# Editing a minibinder against a DinB family protein

The target is a DinB family protein from an Anaerolineae bacterium.

Target sequence: MNRKELNKQQTELRRVMLEGDQHEKAIALFLHQHAILHSAKMANDRIWSYEDAILDELDDAQMRRIPKNGEHSIVWCIWHIARIEDVTMNLLVANTEQIFEEGNWLTKTNSSISHTANAMNLDEIAELSTGLNVEGLREYRIAVGRRTRDIVNTLEPGTLKKKIDPAQITRVAEKSLVHKDAPGILEYWRKRNIAGLLLMPATRHNLVHLNEAALLKKSVHNMI

Starting binder sequence: RRRFSFAEFIARLIAIVAFALTNGDPNFDEVIDEFEGVRPEFYSSDDDNVTKEERHEFFNIFDQFLFLLFSKFDDDDDDDDR

Predicted starting complex, target first:
């Protein structure tokens, strides 16, 4: 599936989610888009996803590499989208603990950070990228995606237009889950209803950074 | 043909965001597709046109502007329910 088709699907999902009067359709469109942006292993199906296509034919060194003409690595992209989805869906939508805290994921991913990786400097990005355990990171992302689907399937009709509890934004800040130089993310989250949280952190945000990972893949495959 | 400077890449991002924020009903598909399209062109710029520091600044600005676009499109446009 190409980027133009994915953007059209995002537009339709946005329309249905924000209108809020077609709960079952909104959830079905979300789950369809979410599966395309996660691995087939996450969704327990045999359909090769957009993420599967991007991560195919990459070894761990290629996934960690920061190309000369870029700033990020593919593992940075995967870390970033997984952490944003985990925080958003668990702390803000479900008012439950993050997947990251329910397992030994800091150790399994071998991460140098626990925050969402926004506003990092180049040395911090290089440290994260060099250290991340690719297998552990992919397992973490699978666990996050599965929890997102569980949460979304429990949402009741009428919930999509509700604002989040402001106390949960305070909890995100108190846990230092956002890099100190990126406070604007907290303000973005604070202004969203549930529909908005489903639209960006678990779907569009994944797509934007998977598109970046595809560019990074081209760069690392062209290296000698 | 002509290689873009850092300032030209930033001006393109600004123009896209300004268009989206000032129009009453911008087409989400077209805006997001055009905005994201600047990034592969930036990745194709090499060496002499963009410094390492400018590259870092581009990605920070890109991310910030992307959040502005998502905020515009994710807002509830139907305030008649109030």
């Amino acid at each position: 599936m190409n980027r133009k088709e994915l953007n059209k699907q995002q537009t339709e999902l946005r329309r249905v989610m924000l209108e809020g009067d077609q709960h079952e359709k909104a959830i079905a469109l979300f789950l369809h888009q979410h599966a395309i942006l996660h691995s087939a292993k996450m969704a327990n199906d045999r359909i090769w996803s957009y993420e599967d296509a991007i991560l195919d034919e990459l070894d761990d060194a290629q996934m960690r590499r920061i190309p000369k003409n870029g700033e990020h690595s593919i593992v940075w992209c995967i870390w970033h989208i997984a952490r944003i989805e985990d925080v958003t869906m668990n702390l803000l939508v479900a008012n439950t603990e993050q997947i990251f805290e329910e397992g030994n994921w800091l150790t399994k991913t071998n991460s140098s950070i626990s925050h969402t990786a926004n506003a990092m400097n180049l040395d911090e990005i290089a440290e994260l990228s060099t250290g991340l355990n690719v297998e552990g990171l992919r397992e973490y992302r699978i666990a996050v995606g599965r929890r997102t689907r569980d949460i979304v399937n429990t949402l009741e009709p009428g919930t999509l237009k509700k604002k989040i509890d402001p106390a949960q934004i305070t909890r995100v800040a108190e846990k230092s889950l956002v890099h100190k130089d990126a406070p604007g993310i907290l303000e973005y989250w604070r202004k969203r209803n549930i529909a908005g949280l489903l639209l960006m952190p678990a779907t569009r945000h994944n797509l934007v950074h998977l598109n970046e990972a595809a560019l990074l893949k081209k760069s690392v495959h062209n290296m000698i | 043909r002509r290689r873009f400077s850092f300032a030209e890449f930033i001006a393109r991002l600004i123009a896209i965001v300004a268009f989206a924020l000032t129009n009453g009903d911008p087409n989400f598909d077209e805006v997001i597709d055009e905005f994201e399209g600047v990034r592969p062109e930036f990745y194709s710029s090499d060496d002499d046109n963009v410094t390492k520091e400018e590259r870092h600044e581009f990605f920070n600005i890109f991310d910030q502007f992307l959040f502005l676009l998502f905020s515009k499109f994710d807002d509830d446009d139907d305030d008649d329910d109030r």

All structures here are computed, and every gain, loss or lack of change in binding is a prediction rather than a measurement.

## K to L at position 52, L to K at position 66, F to L at position 73

Predicted binding is much weaker than for the starting binder, which remains the parent sequence. All three edits lie in binder helix 3, where K52 rests on target L122, L66 on target V208 and F73 on target R14. The variant has no reliable modelled placement. A charge beside nonpolar V208 may be costly, but that edit is not isolated.

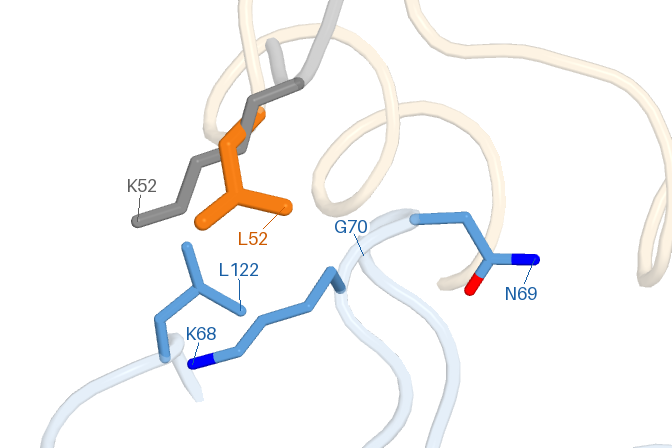
K to L at position 52 near target N69 and L122, with the old side chain gray, the new one orange and target residues blue. Dashes in these pictures mark polar contacts in a single prediction; the text counts only contacts that most of the models share.

## D to L at position 74, D to Y at position 76

This pair is predicted to be harmful. Binder D74, ending helix 3, hydrogen-bonds to target Y188 and forms a salt bridge with target R204. Leucine can do neither and lies against target R14 and L199 instead. The new loop tyrosine only grazes target L18.

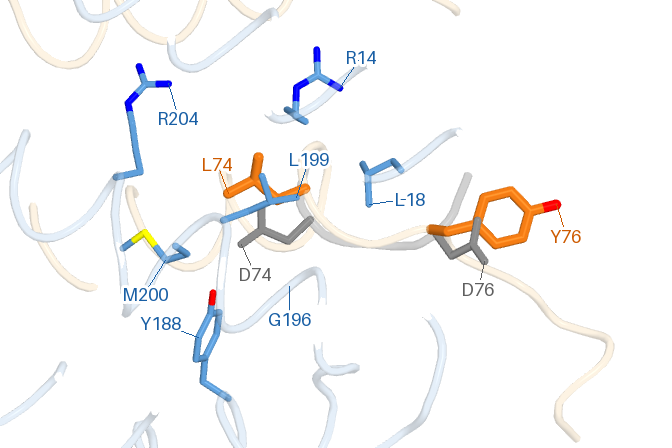
D to L at position 74 and D to Y at position 76, with target R14, L18, Y188 and R204.

## F to E at position 28, D to E at position 29, F to I at position 70

Predicted binding weakens. In helix 2, binder E28 gains a salt bridge to target R14 but gives up the ring's packing on Q10, T11 and R204, while E29 loses a hydrogen bond to target T11. Binder I70, in helix 3, no longer reaches target Y188. The new salt bridge apparently cannot offset these losses.

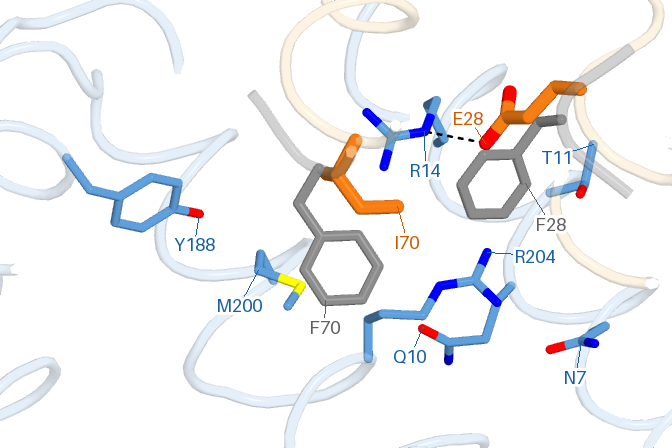
F to E at position 28 and F to I at position 70, with target T11, R14, Y188 and R204.

## Y to H at position 43, F to T at position 70

The variant is predicted to be very harmful. Binder Y43, in helix 2, lies against target N69, G70, L215 and L216 and hydrogen-bonds to E212; histidine keeps only N69 and L215. Binder T70 retains target M200 but loses Y188 and R204. Two separate patches thin out together.

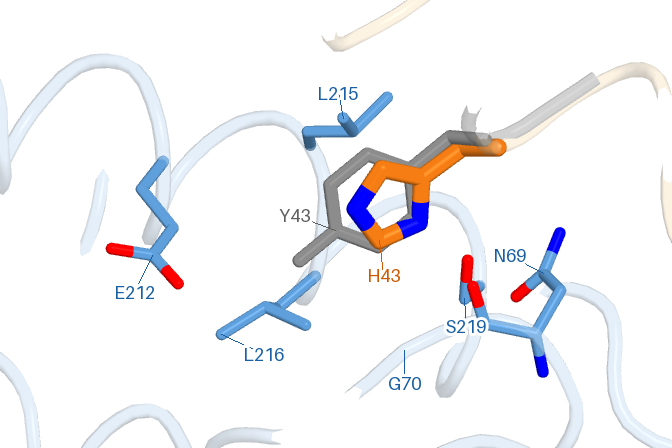
Y to H at position 43, with target N69, G70, E212 and L215.

## F to Y at position 67, D to E at position 78

Predicted binding is stronger, and this variant becomes the parent sequence. Binder Y67, in helix 3, covers target I185, Y188 and M200 just as phenylalanine did. Loop residue E78 only brushes target K163 and K191, while binder D74 gains a salt bridge to target R14. The contacts do not reveal which edit matters.

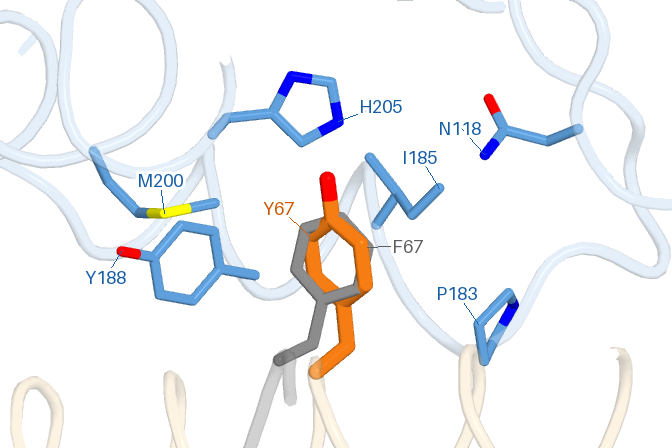
F to Y at position 67, with target I185, Y188 and M200.

## Y to H at position 43, F to H at position 73, D to S at position 81

Here predicted binding falls sharply. Binder H73 settles on target R14, and S81 in the tail reaches target L18 and K161, but H43 keeps only target G70. Binder E36, R39 and H56 also lose hydrogen bonds, suggesting a wider disturbance.

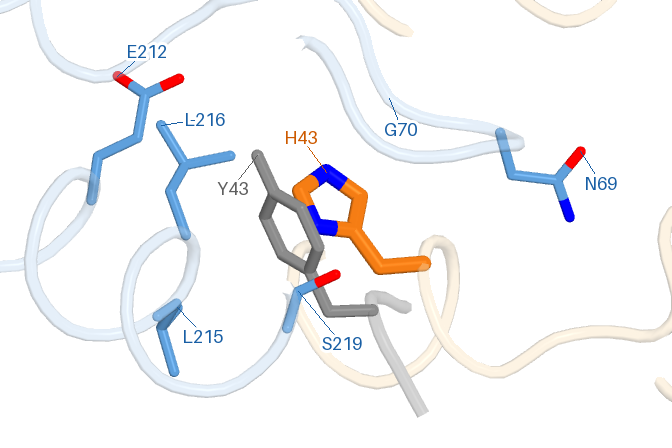
Y to H at position 43, with target G70, L215 and L216.

## D to E at position 29, Y to N at position 43

These edits are predicted to be very harmful. Binder E29 keeps the hydrogen bond to target T11 and adds a salt bridge to R204. Small, polar N43, however, scarcely meets target K68 and N69 and leaves both target leucines, the likelier source of the loss.

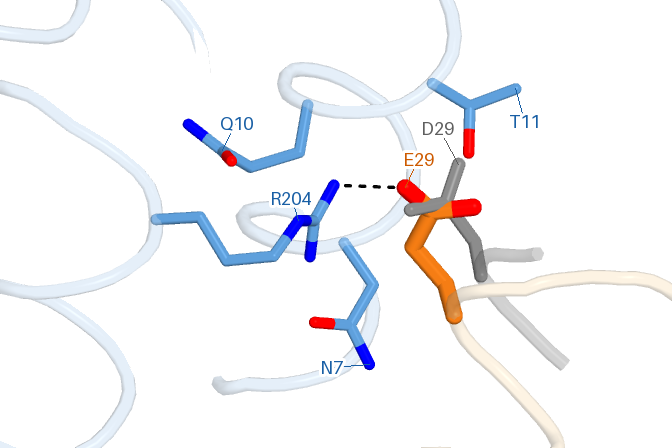
D to E at position 29, with target N7, T11 and R204.

## F to L at position 28, Y to F at position 43, D to E at position 77

The result is weaker predicted binding. Binder L28 still meets target R14, F43 preserves the tyrosine's contacts, and loop residue E77 rests on target L18. Binder F70 slips off target Y188, but the edited residues' contacts offer little explanation.

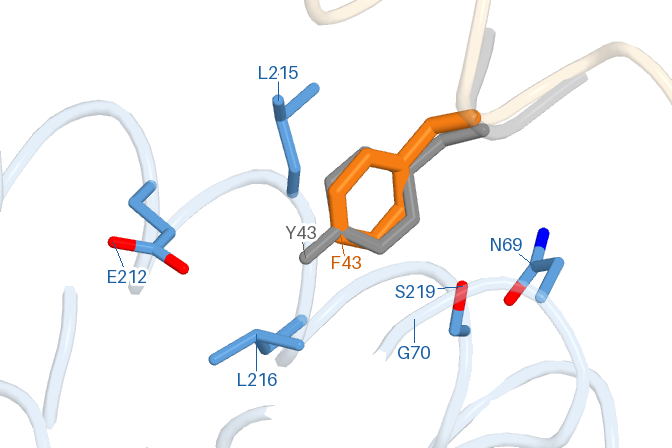
Y to F at position 43, with target N69, G70, L215 and L216.

## D to N at position 63, Y to F at position 67, R to A at position 82

Together these are predicted to be harmful. Restored binder F67 touches target G184 and Y188, losing I185 and M200. Binder N63, in helix 3, loses faint contact with target N118 and P183, and the final residue stays clear of the target. This hints that the Y67 hydroxyl helps, without isolating it.

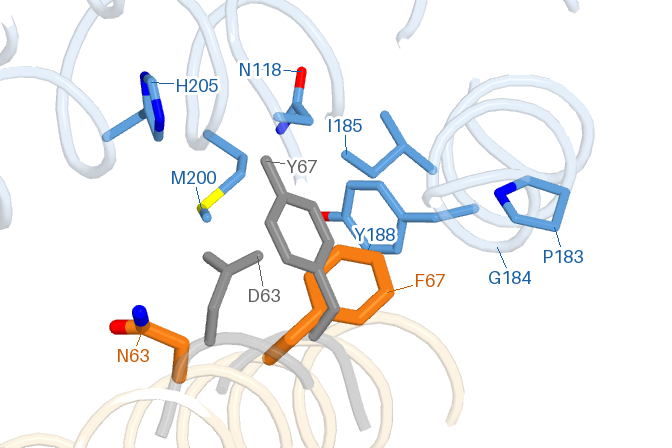
Y to F at position 67 and D to N at position 63, with target N118, I185, Y188 and M200.

## Y to H at position 43, F to T at position 70

On the parent sequence carrying Y67 and E78, this pair again makes predicted binding much weaker. Binder H43 swaps the tyrosine's contacts for a hydrogen bond to target S219. Binder T70 again reaches only target M200, probably being too short to span the patch.

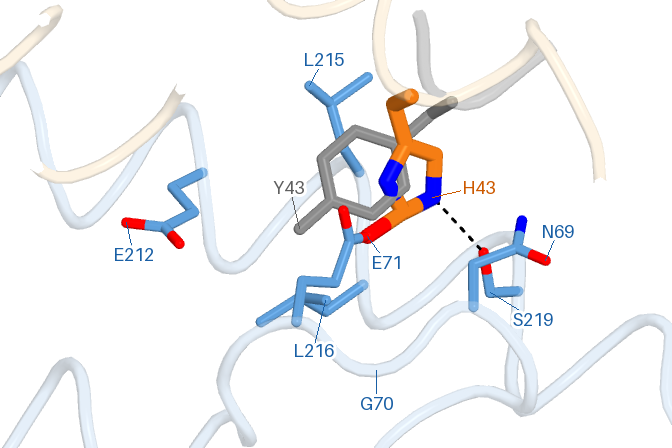
Y to H at position 43, with target N69, L215 and S219.

## Y to Q at position 43, D to Y at position 63, D to W at position 74

A large loss of binding is predicted, with no dependable placement. The edits remove binder Y43's ring, add bulk near target N118, and discard binder D74's polar bonds to target R14 and Y188. Any could contribute.

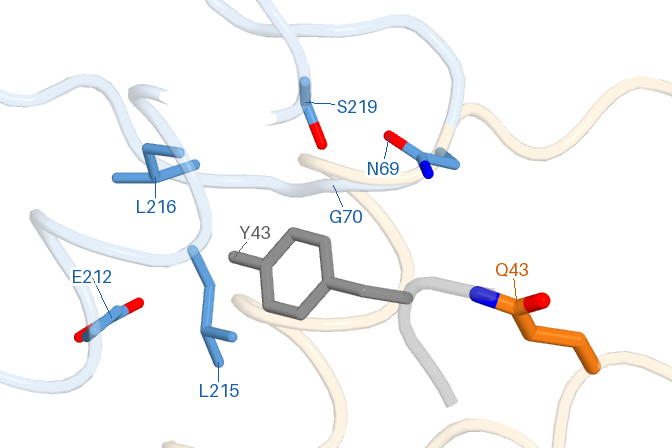
Y to Q at position 43, with the variant laid onto the parent sequence's pose near target N69 and L215.

## D to L at position 29, R to W at position 55, F to N at position 73

This combination is predicted to be very harmful, and its position on the target is uncertain. Leucine cannot reproduce binder D29's hydrogen bond to target T11. Tryptophan replaces flexible R55, in helix 3, beside target N69, while binder F73 had only grazed target R14. The cause is unresolved.

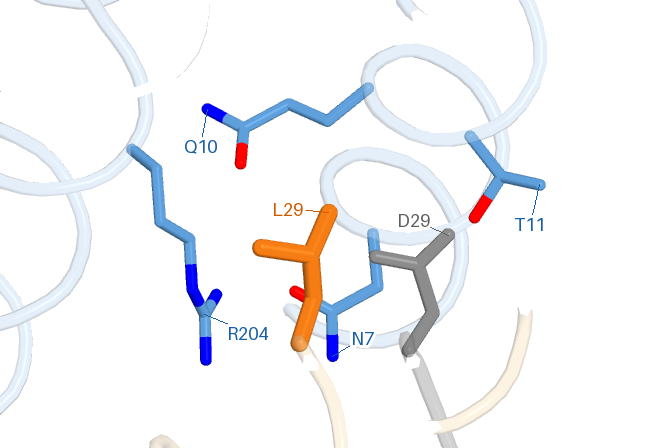
D to L at position 29, with target N7, T11 and R204.

## L to V at position 66, D to M at position 75

The pair is predicted to be harmless, though no improvement, so the parent sequence stays. Binder V66 still meets target V208, preserving a nonpolar pairing. Loop residue M75 gives up salt bridges to target K191 and R192, which suggests they are dispensable.

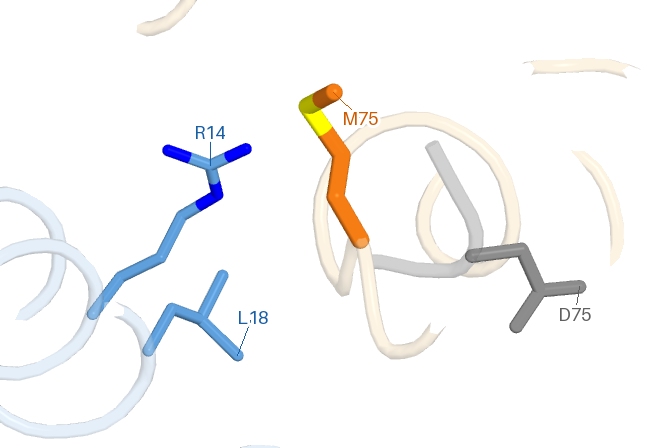
D to M at position 75 near target R14 and L18, with the old binder laid onto the new pose.

## F to E at position 28, Y to Q at position 43, S to F at position 71

Predicted binding is far weaker, and no convincing complex emerges. The binder loses rings beside target R14 and L215, and gains one in helix 3 where S71 skimmed target Y188. Lost packing and crowding are both plausible.

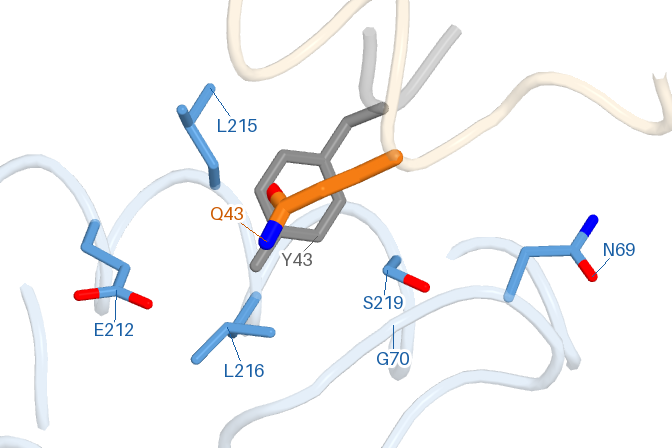
Y to Q at position 43, with target N69, G70, L215 and L216.

## D to E at position 33, F to W at position 59

Although conservative, these edits are predicted to be very harmful. Binder E33, in helix 2, loses the salt bridge to target R3. Binder W59, in helix 3, keeps target E71 but loses G70, so the larger ring may fit this target loop poorly.

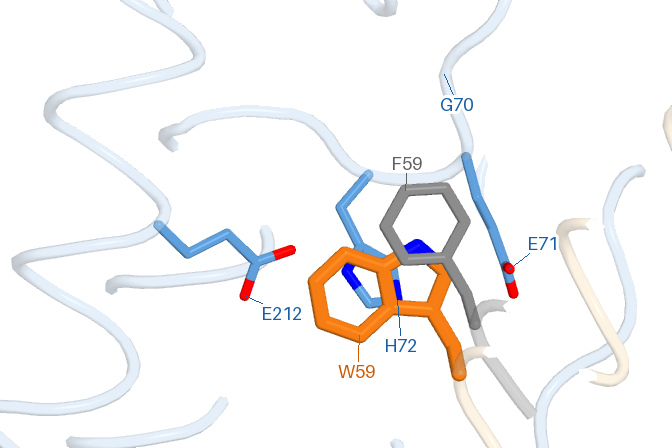
F to W at position 59, with target G70, E71 and H72.

## D to E at position 29, P to D at position 40, F to M at position 70

This variant is predicted to be helpful and becomes the parent sequence. Binder D40 keeps proline's contact with target L215 and takes over the salt bridge to target R3 from binder D33. Removing proline may also steady helix 2. Flexible binder M70 loses target R204 but retains Y188 and M200, while binder E29 moves from target T11 to N7 and K8. No single edit can take the credit.

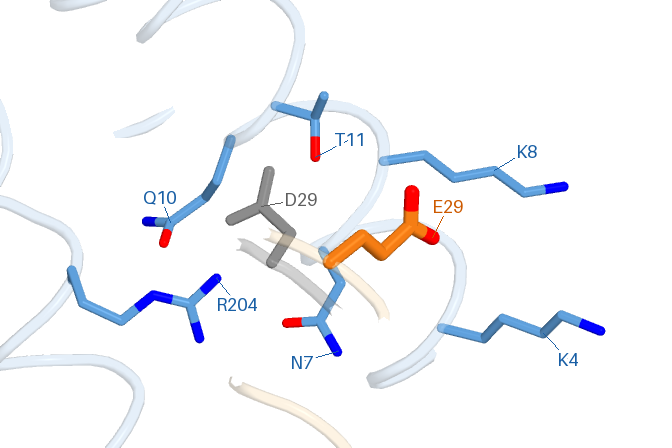
D to E at position 29, with target N7, K8 and T11.

## T to A at position 22, Y to H at position 43

Predicted binding is essentially unchanged, and the parent sequence stays. Binder position 22, in helix 1, makes no lasting target contact. This time binder H43 packs against target N69, L215 and L216 and hydrogen-bonds to S219 and the backbone of N69 and L215. Histidine can apparently serve here when well seated.

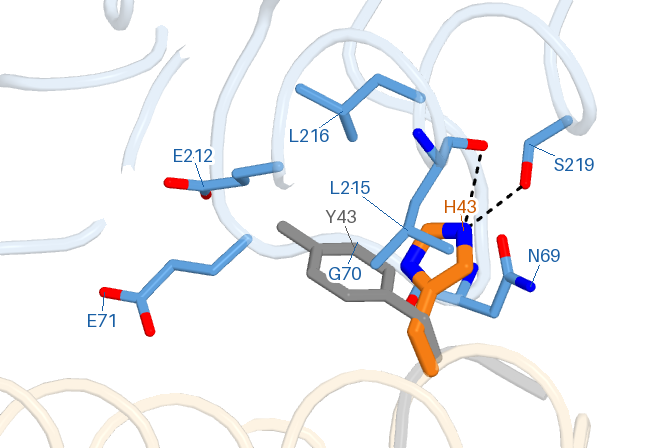
Y to H at position 43, with target N69, L215, L216 and S219.

## G to N at position 37, D to P at position 47, Y to L at position 67

These edits are predicted to be harmless but are not kept. Binder N37, in helix 2, hydrogen-bonds to target R3, and loop residue P47 adds target K68 to its contact with N69. Binder L67 holds target I185 and Y188 but loses M200. Gains and losses may cancel.

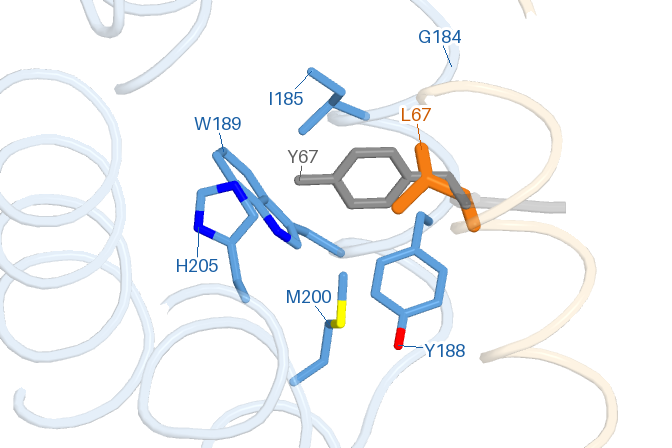
Y to L at position 67, with target I185, Y188 and M200.

## The final design and what the target wants

The best design carries E29, D40, Y67, M70 and E78. Its predicted binding is much stronger than the starting binder's, and its interface is modelled with confidence.

Final binder sequence: RRRFSFAEFIARLIAIVAFALTNGDPNFEEVIDEFEGVRDEFYSSDDDNVTKEERHEFFNIFDQFLYLLMSKFDDDDEDDDR

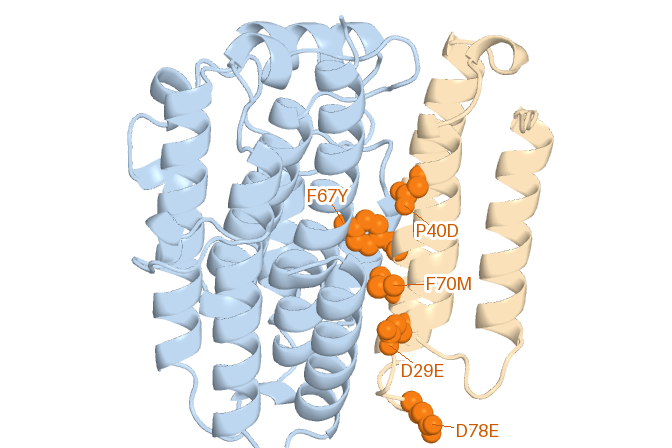
The final complex, with the target pale blue, the binder pale orange and side chains that differ from the start as orange spheres.

The predictions favor a ring at binder position 43, between target N69 and G70 and target L215 and L216. Tyrosine is the safest choice, and histidine is tolerated in only one setting. Target I185, Y188 and M200 suit large, mostly nonpolar side chains, best supplied here by binder Y67 and M70. The favored design also keeps binder F28 against target R14, F59 against target E71, and a nonpolar residue at 66 against target V208.

Around these patches, the predictions favor acids facing target arginines: binder D40 with R3, E36 with R204, and D74 with R14. Binder R39, R55 and H56 add hydrogen bonds, though edits never probe R39 or H56.

Variants with N or Q at 43, E at 28, T or I at 70, W at 59, K at 66 or a hydrophobic residue at 74 all have weaker predicted binding. Each carries other edits too, so these are choices to avoid provisionally.